# Reshaping a minibinder against the protease ATP23

One leucine stands out at this site on ATP23, the mitochondrial inner membrane protease of *Rozella allomycis*: it is where the first helix of a 65-residue minibinder comes to rest.

Target sequence: MTTQEQHQSNIDKMVFSRAHFKCMANVEAAIKNDPGITYLVQAINAAGCKFSLKQIVCTDEIGNKFGGAMKRVFPEENEPKPMIPDMSKDKILINQDYAGIVDEGITIRHELIHAFDHCRIKDLNENDCYKIACTEVRAANLSGECKFTKEFMGATKYSLSFLGRKVSCVRRNAIKSLMGLPQCALKAHEFVDAVLTSCYLDTAPLPSVFDYPTPETSSE

Starting binder: DDDDDDDDKKKDRLIERLAEENPGKNPETVKKIAKRAARERGFSEETENIVTILVIVYIQHKKKK

The predicted pose of the binder on its target:
């Protein structure tokens, strides 16, 4: 490629990557304004895995069916596997085609829960649909994507129907996630229902299903 | 008016009753009690999980008072 052809290619990429610039701006705003994101990154590092906010990037490479994804970088075949996963080269990928349509902060929190689970759960991989179902239940529950309850939990009188809608939303979103994985899709309902109670109630690293981190809880 | 699903009202009453009857019990015991009670009433597995989760959460919420 000549320098002129490279220049023109770069200009064309800039025109086609408007979604990228919007997405990165939204990601930066979410990180700045959402202490839950910083809290989750700190929790991953406290669990022993290296992960930083710079590893959250917008992309066009994950297709239109996903709002975000975690890209794992595994050791080379001829390298020993570490006791604690090396997550320093992993990426959280945010689908830039959904910029301004989907809340990037919720997507980031969803993927950070997966990152936390990859750090703490041995052999969390695509071949164990029960473990996948568990991390999808947890991510849906703890990301705030079903946070309809936050507004209602501030009321003086709780409604069990609203709490039940949150559980149903978590179940539905976890099943939808497994249906996107060919190896889990046919029995997605079975995998999710088998783990729903235990994994819904496992709120690590958060203190409970009712509490989101505040700036003070995420500073350390 | 009362267009509410009768199954939703039965579910809610069961959750409240089980939470009142089982204060201070550990979550594993409550899980067994709640799953059995939901099964006896013919609720689906989805509803069994919802009932079980909400009984445990409701008991935990009361403890925070």
């Amino acid at each position: 490629m000549t320098t002129q052809e490279q220049h023109q290619s770069n200009i064309d990429k800039m025109v086609f990557s408007r979604a990228h610039f919007k997405c990165m701006a939204n990601v930066e705003a979410a990180i700045k304004n959402d202490p839950g994101i910083t809290y989750l990154v700190q929790a991953i590092n406290a669990a022993g895995c290296k992960f930083s906010l710079k590893q959250i990037v917008c992309t066009d490479e994950i297709g239109n069916k996903f709002g975000g994804a975690m890209k794992r970088v595994f050791p080379e075949e001829n390298e020993p596997k570490p006791m604690i996963p090396d997550m320093s080269k992993d990426k959280i990928l945010i689908n830039q085609d959904y910029a301004g349509i989907v809340d990037e902060g919720i997507t980031i929190r969803h993927e950070l829960i997966h990152a936390f689970d990859h750090c703490r759960i041995k052999d969390l991989n695509e071949n164990d649909c029960y473990k996948i179902a568990c991390t999808e239940v947890r991510a849906a529950n703890l990301s705030g994507e079903c946070k309809f309850t936050k507004e209602f939990m501030g009321a003086t009188k709780y409604s069990l129907s609203f709490l039940g809608r949150k559980v149903s939303c978590v179940r539905r979103n976890a099943i939808k996630s497994l249906m996107g994985l060919p190896q889990c899709a046919l029995k997605a309902h079975e995998f999710v229902d088998a783990v729903l109670t235990s994994c819904y109630l496992d709120t690590a690293p958060l203190p409970s299903v009712f509490d989101y981190p505040t700036p003070e809880t995420s500073s350390e | 008016d009362d267009d509410d699903d009768d199954d939703d009202k039965k579910k809610d009453r069961l959750i409240e009753r089980l939470a009142e009857e089982n204060p201070g019990k550990n979550p594993e015991t409550v899980k067994k009690i709640a799953k059995r009670a939901a099964r006896e009433r013919g609720f689906s597995e989805e509803t069994e999980n919802i009932v079980t989760i909400l009984v445990i959460v409701y008991i935990q919420h009361k403890k925070k008072k």

All structures and binding effects here are computational predictions, with no experimental measurements behind them.

The leucine is target L160, met by binder D12, I15 and E16. The binder's second helix touches target T197, while its third lies along a largely hydrophobic surface formed by L163, V167, L196, T197, Y200 and L201, with charged R171 and D193 nearby. Each trial makes substitutions in the parent sequence, the best design so far, and is judged against it.

## 1. K35S/E46N/N49S

The predicted effect of K35S/E46N/N49S is to reduce binding. In the parent sequence, binder E46 forms a salt bridge with target R171, and binder N49 hydrogen-bonds to target T197 and the D193 backbone. Binder K35 only grazes T197. Shorter side chains may lose the polar links, but the variant has no reliable placement, and no single substitution can be blamed.

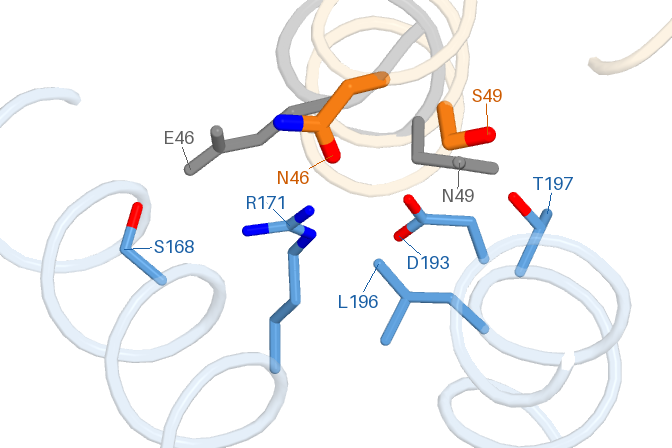
N49S and E46N near target R171, D193 and T197, with old side chains gray, new ones orange and target residues blue. Dashes in these pictures mark polar contacts in a single prediction; only those that persist from model to model count as bonds in the text.

## 2. E16Y/I53N/I56L

With E16Y/I53N/I56L built in, the target is expected to find the binder a much looser partner. Binder I53 normally nestles among target V167, L196, T197 and Y200, while binder E16 meets L160 and I56 meets L201. The new contacts are uncertain. A polar amide in the greasy setting of position 53 is a plausible cause, though the other substitutions may contribute.

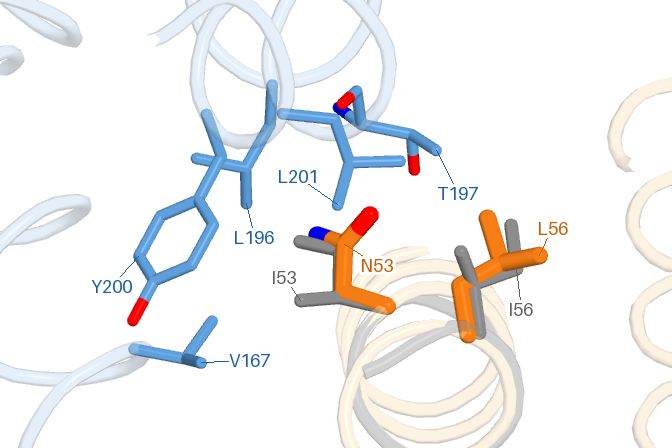
I53N and I56L, overlaid on the parent pose, beside target V167, L196, Y200 and L201.

## 3. I15Y

The first-helix substitution I15Y weakens predicted binding. Binder I15 lies against target L160, a natural pairing of aliphatic side chains. Tyrosine is larger and ends in a hydroxyl, so it may fit poorly here, although its position cannot be modelled with confidence.

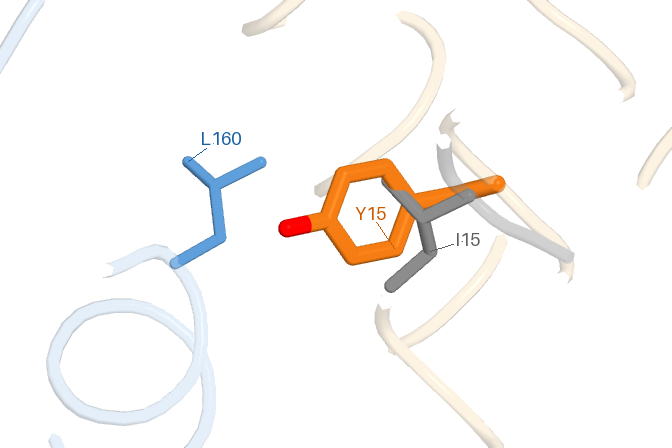
I15Y beside target L160.

## 4. I53S

What I53S does to computed binding is reduce it. No dependable bound arrangement emerges, but serine is probably too small and polar to replace isoleucine against target V167, L196, T197 and Y200. Made alone, this substitution shows that binder position 53 matters in its own right.

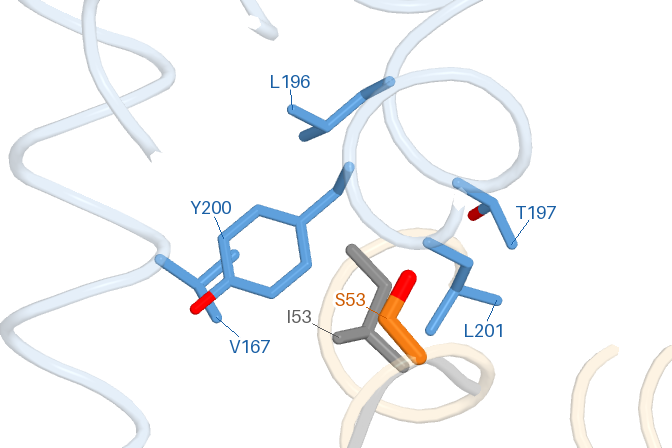
I53S, overlaid on the parent pose, among target V167, L196, T197 and Y200.

## 5. E45A/L54F/I56W

If E45A/L54F/I56W is introduced, the modelled partnership becomes far looser. Binder E45 sits by target D193, L54 against target L163, and I56 against target L201. The aromatic replacements may be too bulky for surfaces already in contact. However, the variant's geometry is unresolved, and losing E45 could also matter.

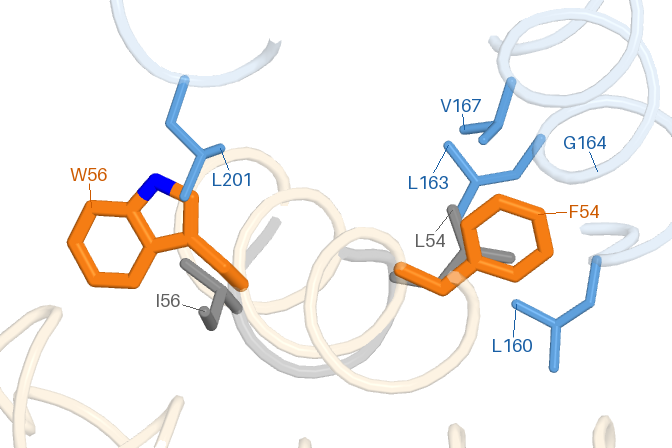
L54F and I56W near target L163, V167 and L201.

## 6. Y58F

The conservative substitution Y58F leaves predicted binding about as it is. On the binder's third helix, Y58 only brushes target L160, whereas phenylalanine settles against it. Dropping the hydroxyl and gaining that contact bring no clear benefit, so the starting design remains the parent sequence.

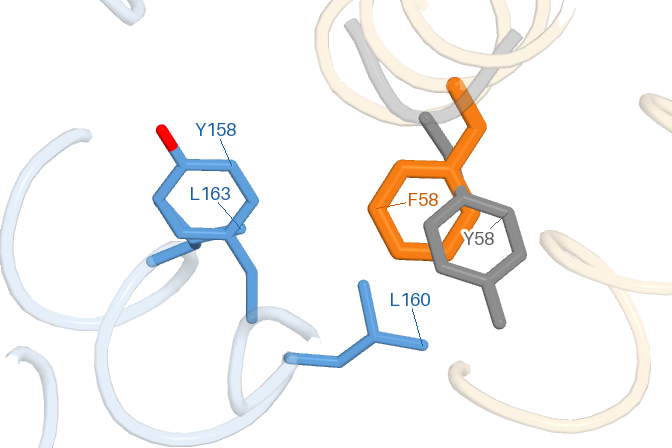
Y58F with target Y158, L160 and L163.

## 7. Y58V

The computed effect of Y58V is to improve binding. Valine rests against target Y158 in place of tyrosine's glancing contact with L160, while binder K64 loses a hydrogen bond to target S208. Since phenylalanine makes little difference, the gain plausibly comes from exchanging a ring for a compact hydrophobic group. Y58V enters the parent sequence.

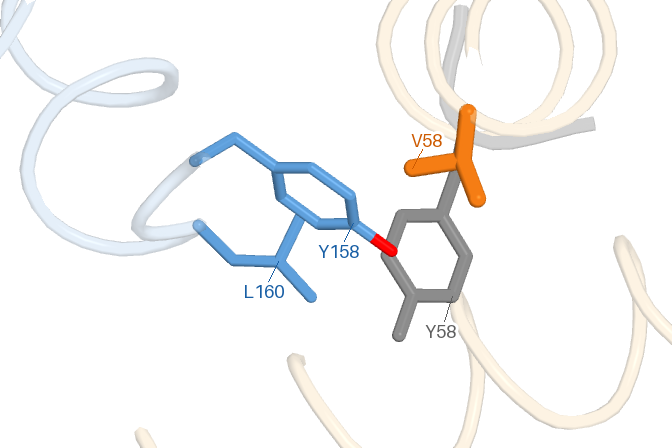
Y58V beside target Y158 and L160.

## 8. E45I

Given E45I, the binder is predicted to be a far looser partner. Binder E45 lies close to target D193, so removing a repulsion between negative charges might seem helpful. The contacts do not explain the loss, and the variant yields no trustworthy pose.

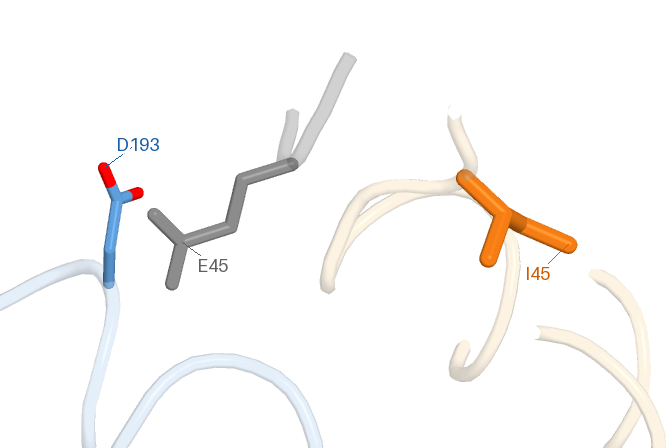
E45I, overlaid on the parent pose, near target D193.

## 9. K64I

Near the binder's C terminus, K64I leaves computed binding essentially unchanged. Lysine's salt bridge to target D211 gives way to a faint contact with V209, and binder T52 gains contact with target T197. Either the bridge contributes little or these changes offset each other. The substitution is not kept.

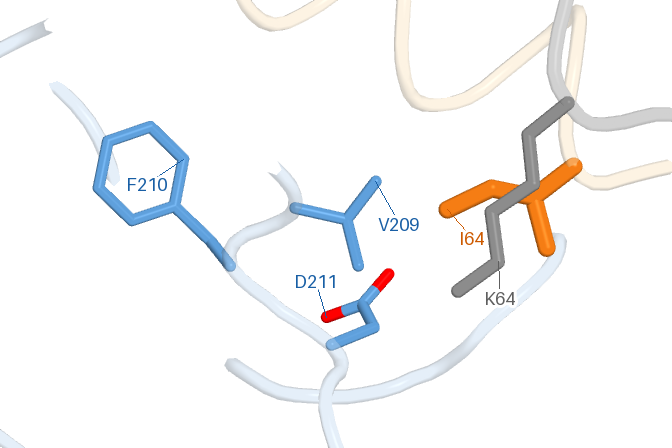
K64I with target V209, F210 and D211.

## 10. K31E

What K31E does to predicted binding is essentially nothing. At this position on the binder's second helix, lysine and glutamate both lean on target T197. That neutral threonine appears indifferent to the sign of the charge, and the parent sequence retains K31.

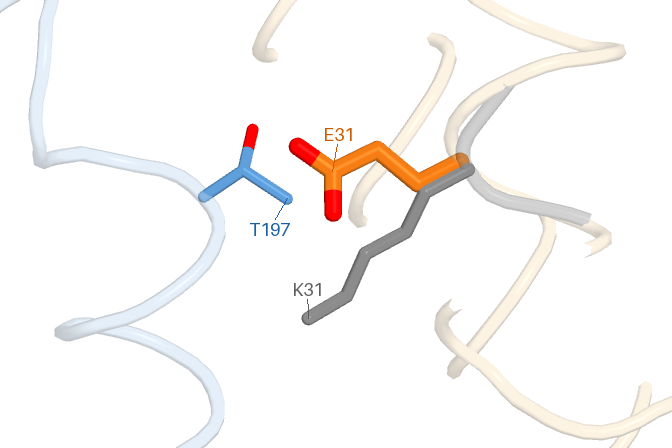
K31E beside target T197, with the earlier binder overlaid on the new pose.

## 11. I53L/L54M/V57N

Engineering in I53L/L54M/V57N is expected to give the target a much looser partner. In the parent sequence, I53 occupies the patch around target Y200, L54 meets target L163, and V57 meets target V209 and F210. Reshaping the first two and making the last polar may spoil a continuous hydrophobic face. Their effects cannot be separated, and the new contacts are unclear.

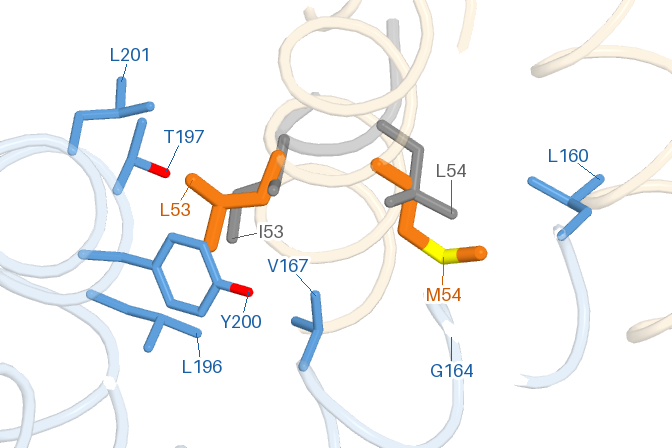
I53L and L54M near target L160, V167, L196 and Y200.

## 12. I15F/I53F/Q60G

Spanning the first and third helices, I15F/I53F/Q60G greatly weakens modelled binding. Rings replace binder I15, against target L160, and binder I53, against the Y200 patch. Binder Q60 has no lasting target contact, but glycine can destabilize a helix. With no reliable structure for the complex, any of these could be responsible.

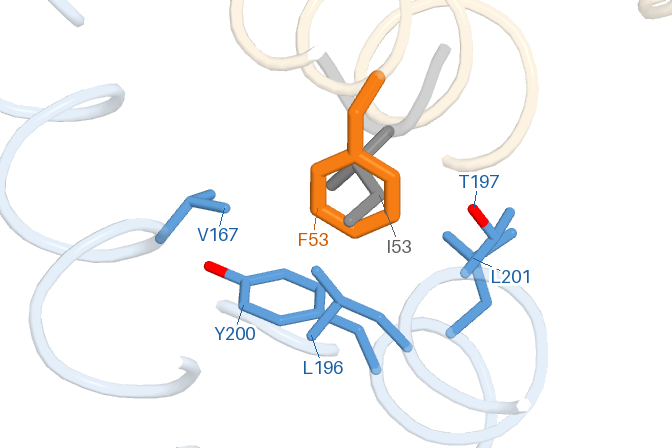
I53F, from the combined variant, near target V167, L196, T197 and Y200.

## 13. I53F

The predicted effect of I53F alone is to reduce binding sharply, so the previous trial's other substitutions are not needed for a large loss. The ring's placement is uncertain, but it may crowd target V167, L196, T197 and Y200. Together with the serine result, this suggests that the patch selects for size and shape as well as hydrophobicity.

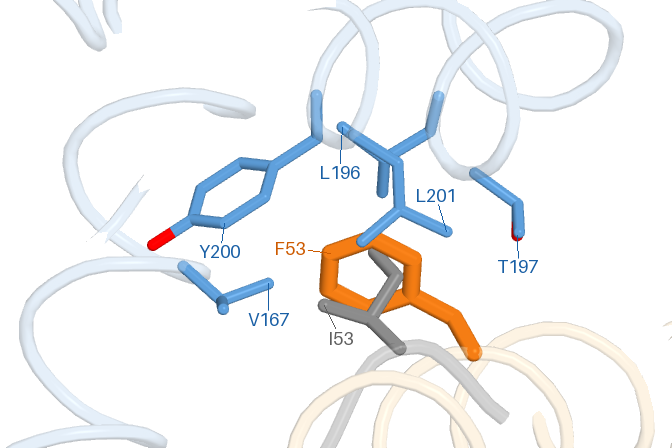
I53F among target V167, L196, T197 and Y200.

## 14. Q60R

With Q60R, the target is predicted to find the binder a tighter partner. Where glutamine makes no persistent contact, arginine lies against target L201 and hydrogen-bonds to its backbone. Its long aliphatic stem and hydrogen-donating tip suit both roles, apparently outweighing a lost hydrogen bond between binder N49 and target T197. Q60R joins Y58V in the parent sequence.

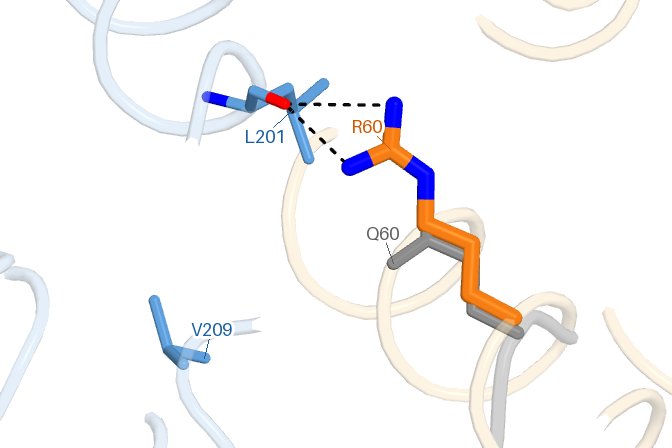
Q60R with target L201 and V209.

## 15. L54A

The third-helix substitution L54A greatly weakens computed binding. Alanine still touches target L163, and binder V57 now reaches it too. However, target Y158 loses its packing with binder E16 and V58, along with a hydrogen bond to E16. Leucine's bulk may therefore hold the binder in a position that supports those contacts, and L54 stays.

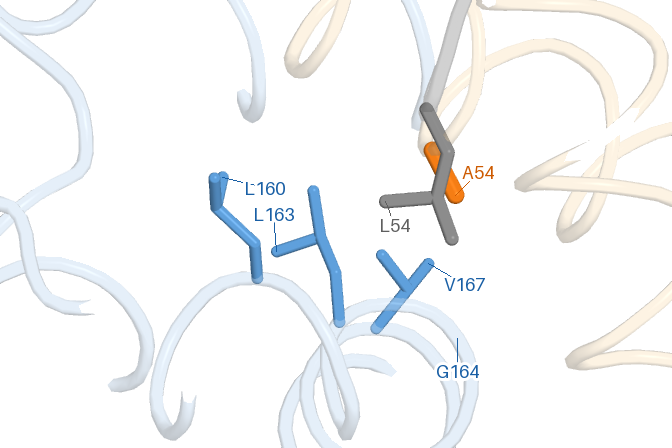
L54A near target L160, L163, G164 and V167.

## 16. D4E/N49D

What D4E/N49D does to predicted binding is improve it. Binder position 4 makes no regular target contact before or after. Binder N49 by now only skims target T197, and D49 places a negative charge near target D193, which would ordinarily be unfavorable. The contacts leave this gain unexplained, and both substitutions are carried forward.

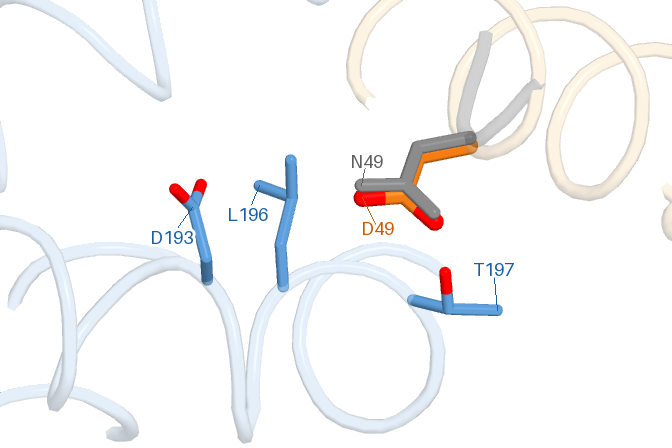
N49D near target D193, L196 and T197.

## 17. D12N/K35R/K64A

Adding D12N/K35R/K64A is expected to make the binder a tighter partner. Binder N12 keeps the contact with target L160 and adds a hydrogen bond to S161, which also gains one from binder D8. Binder R35 just reaches target T197, while A64 gives up the salt bridge to target D211. The bonds to S161 offer a plausible explanation, though no substitution is isolated. All three are kept.

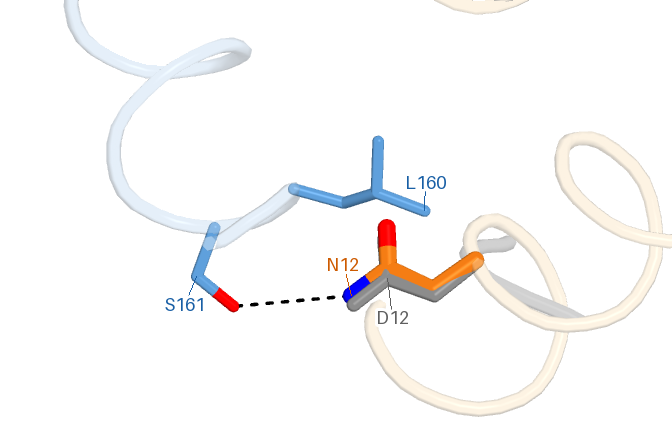
D12N beside target L160 and S161.

## The resulting design

The best design carries D4E/D12N/K35R/N49D/Y58V/Q60R/K64A. It is predicted to bind far better than the starting design, and its interface is modelled with confidence.

Final binder: DDDEDDDDKKKNRLIERLAEENPGKNPETVKKIARRAARERGFSEETEDIVTILVIVVIRHKKAK

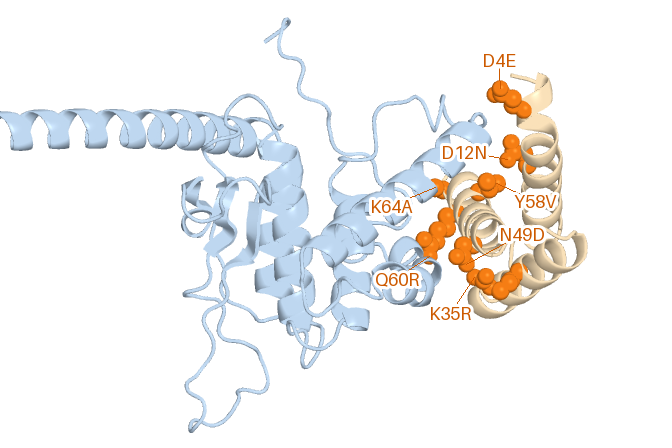
The whole final complex, with the target pale blue, the binder pale orange and side chains that differ from the start as orange spheres.

## What this target wants from a binder

The predictions favor a central face of medium-sized aliphatic side chains: binder I53 against target V167, L196, T197 and Y200, binder L54 against L163, and binder I15 against L160. Binder I50 and I56 extend this face to target V167 and L201, though neither is tested alone.

Around it, they favor a compact valine at binder position 58 beside target Y158, and an arginine at 60 reaching the backbone of target L201. Hydrogen bonds from binder D8 and N12 to target S161, the salt bridge from binder E46 to target R171, and aspartate at binder position 49 also belong to the best design, but their support comes only from combined substitutions. Binder positions 31 and 64 appear tolerant.

The predictions argue against serine or phenylalanine at binder position 53, alanine at 54, tyrosine at 15 and isoleucine at 45. They also caution against removing an acidic residue merely because it lies near target D193.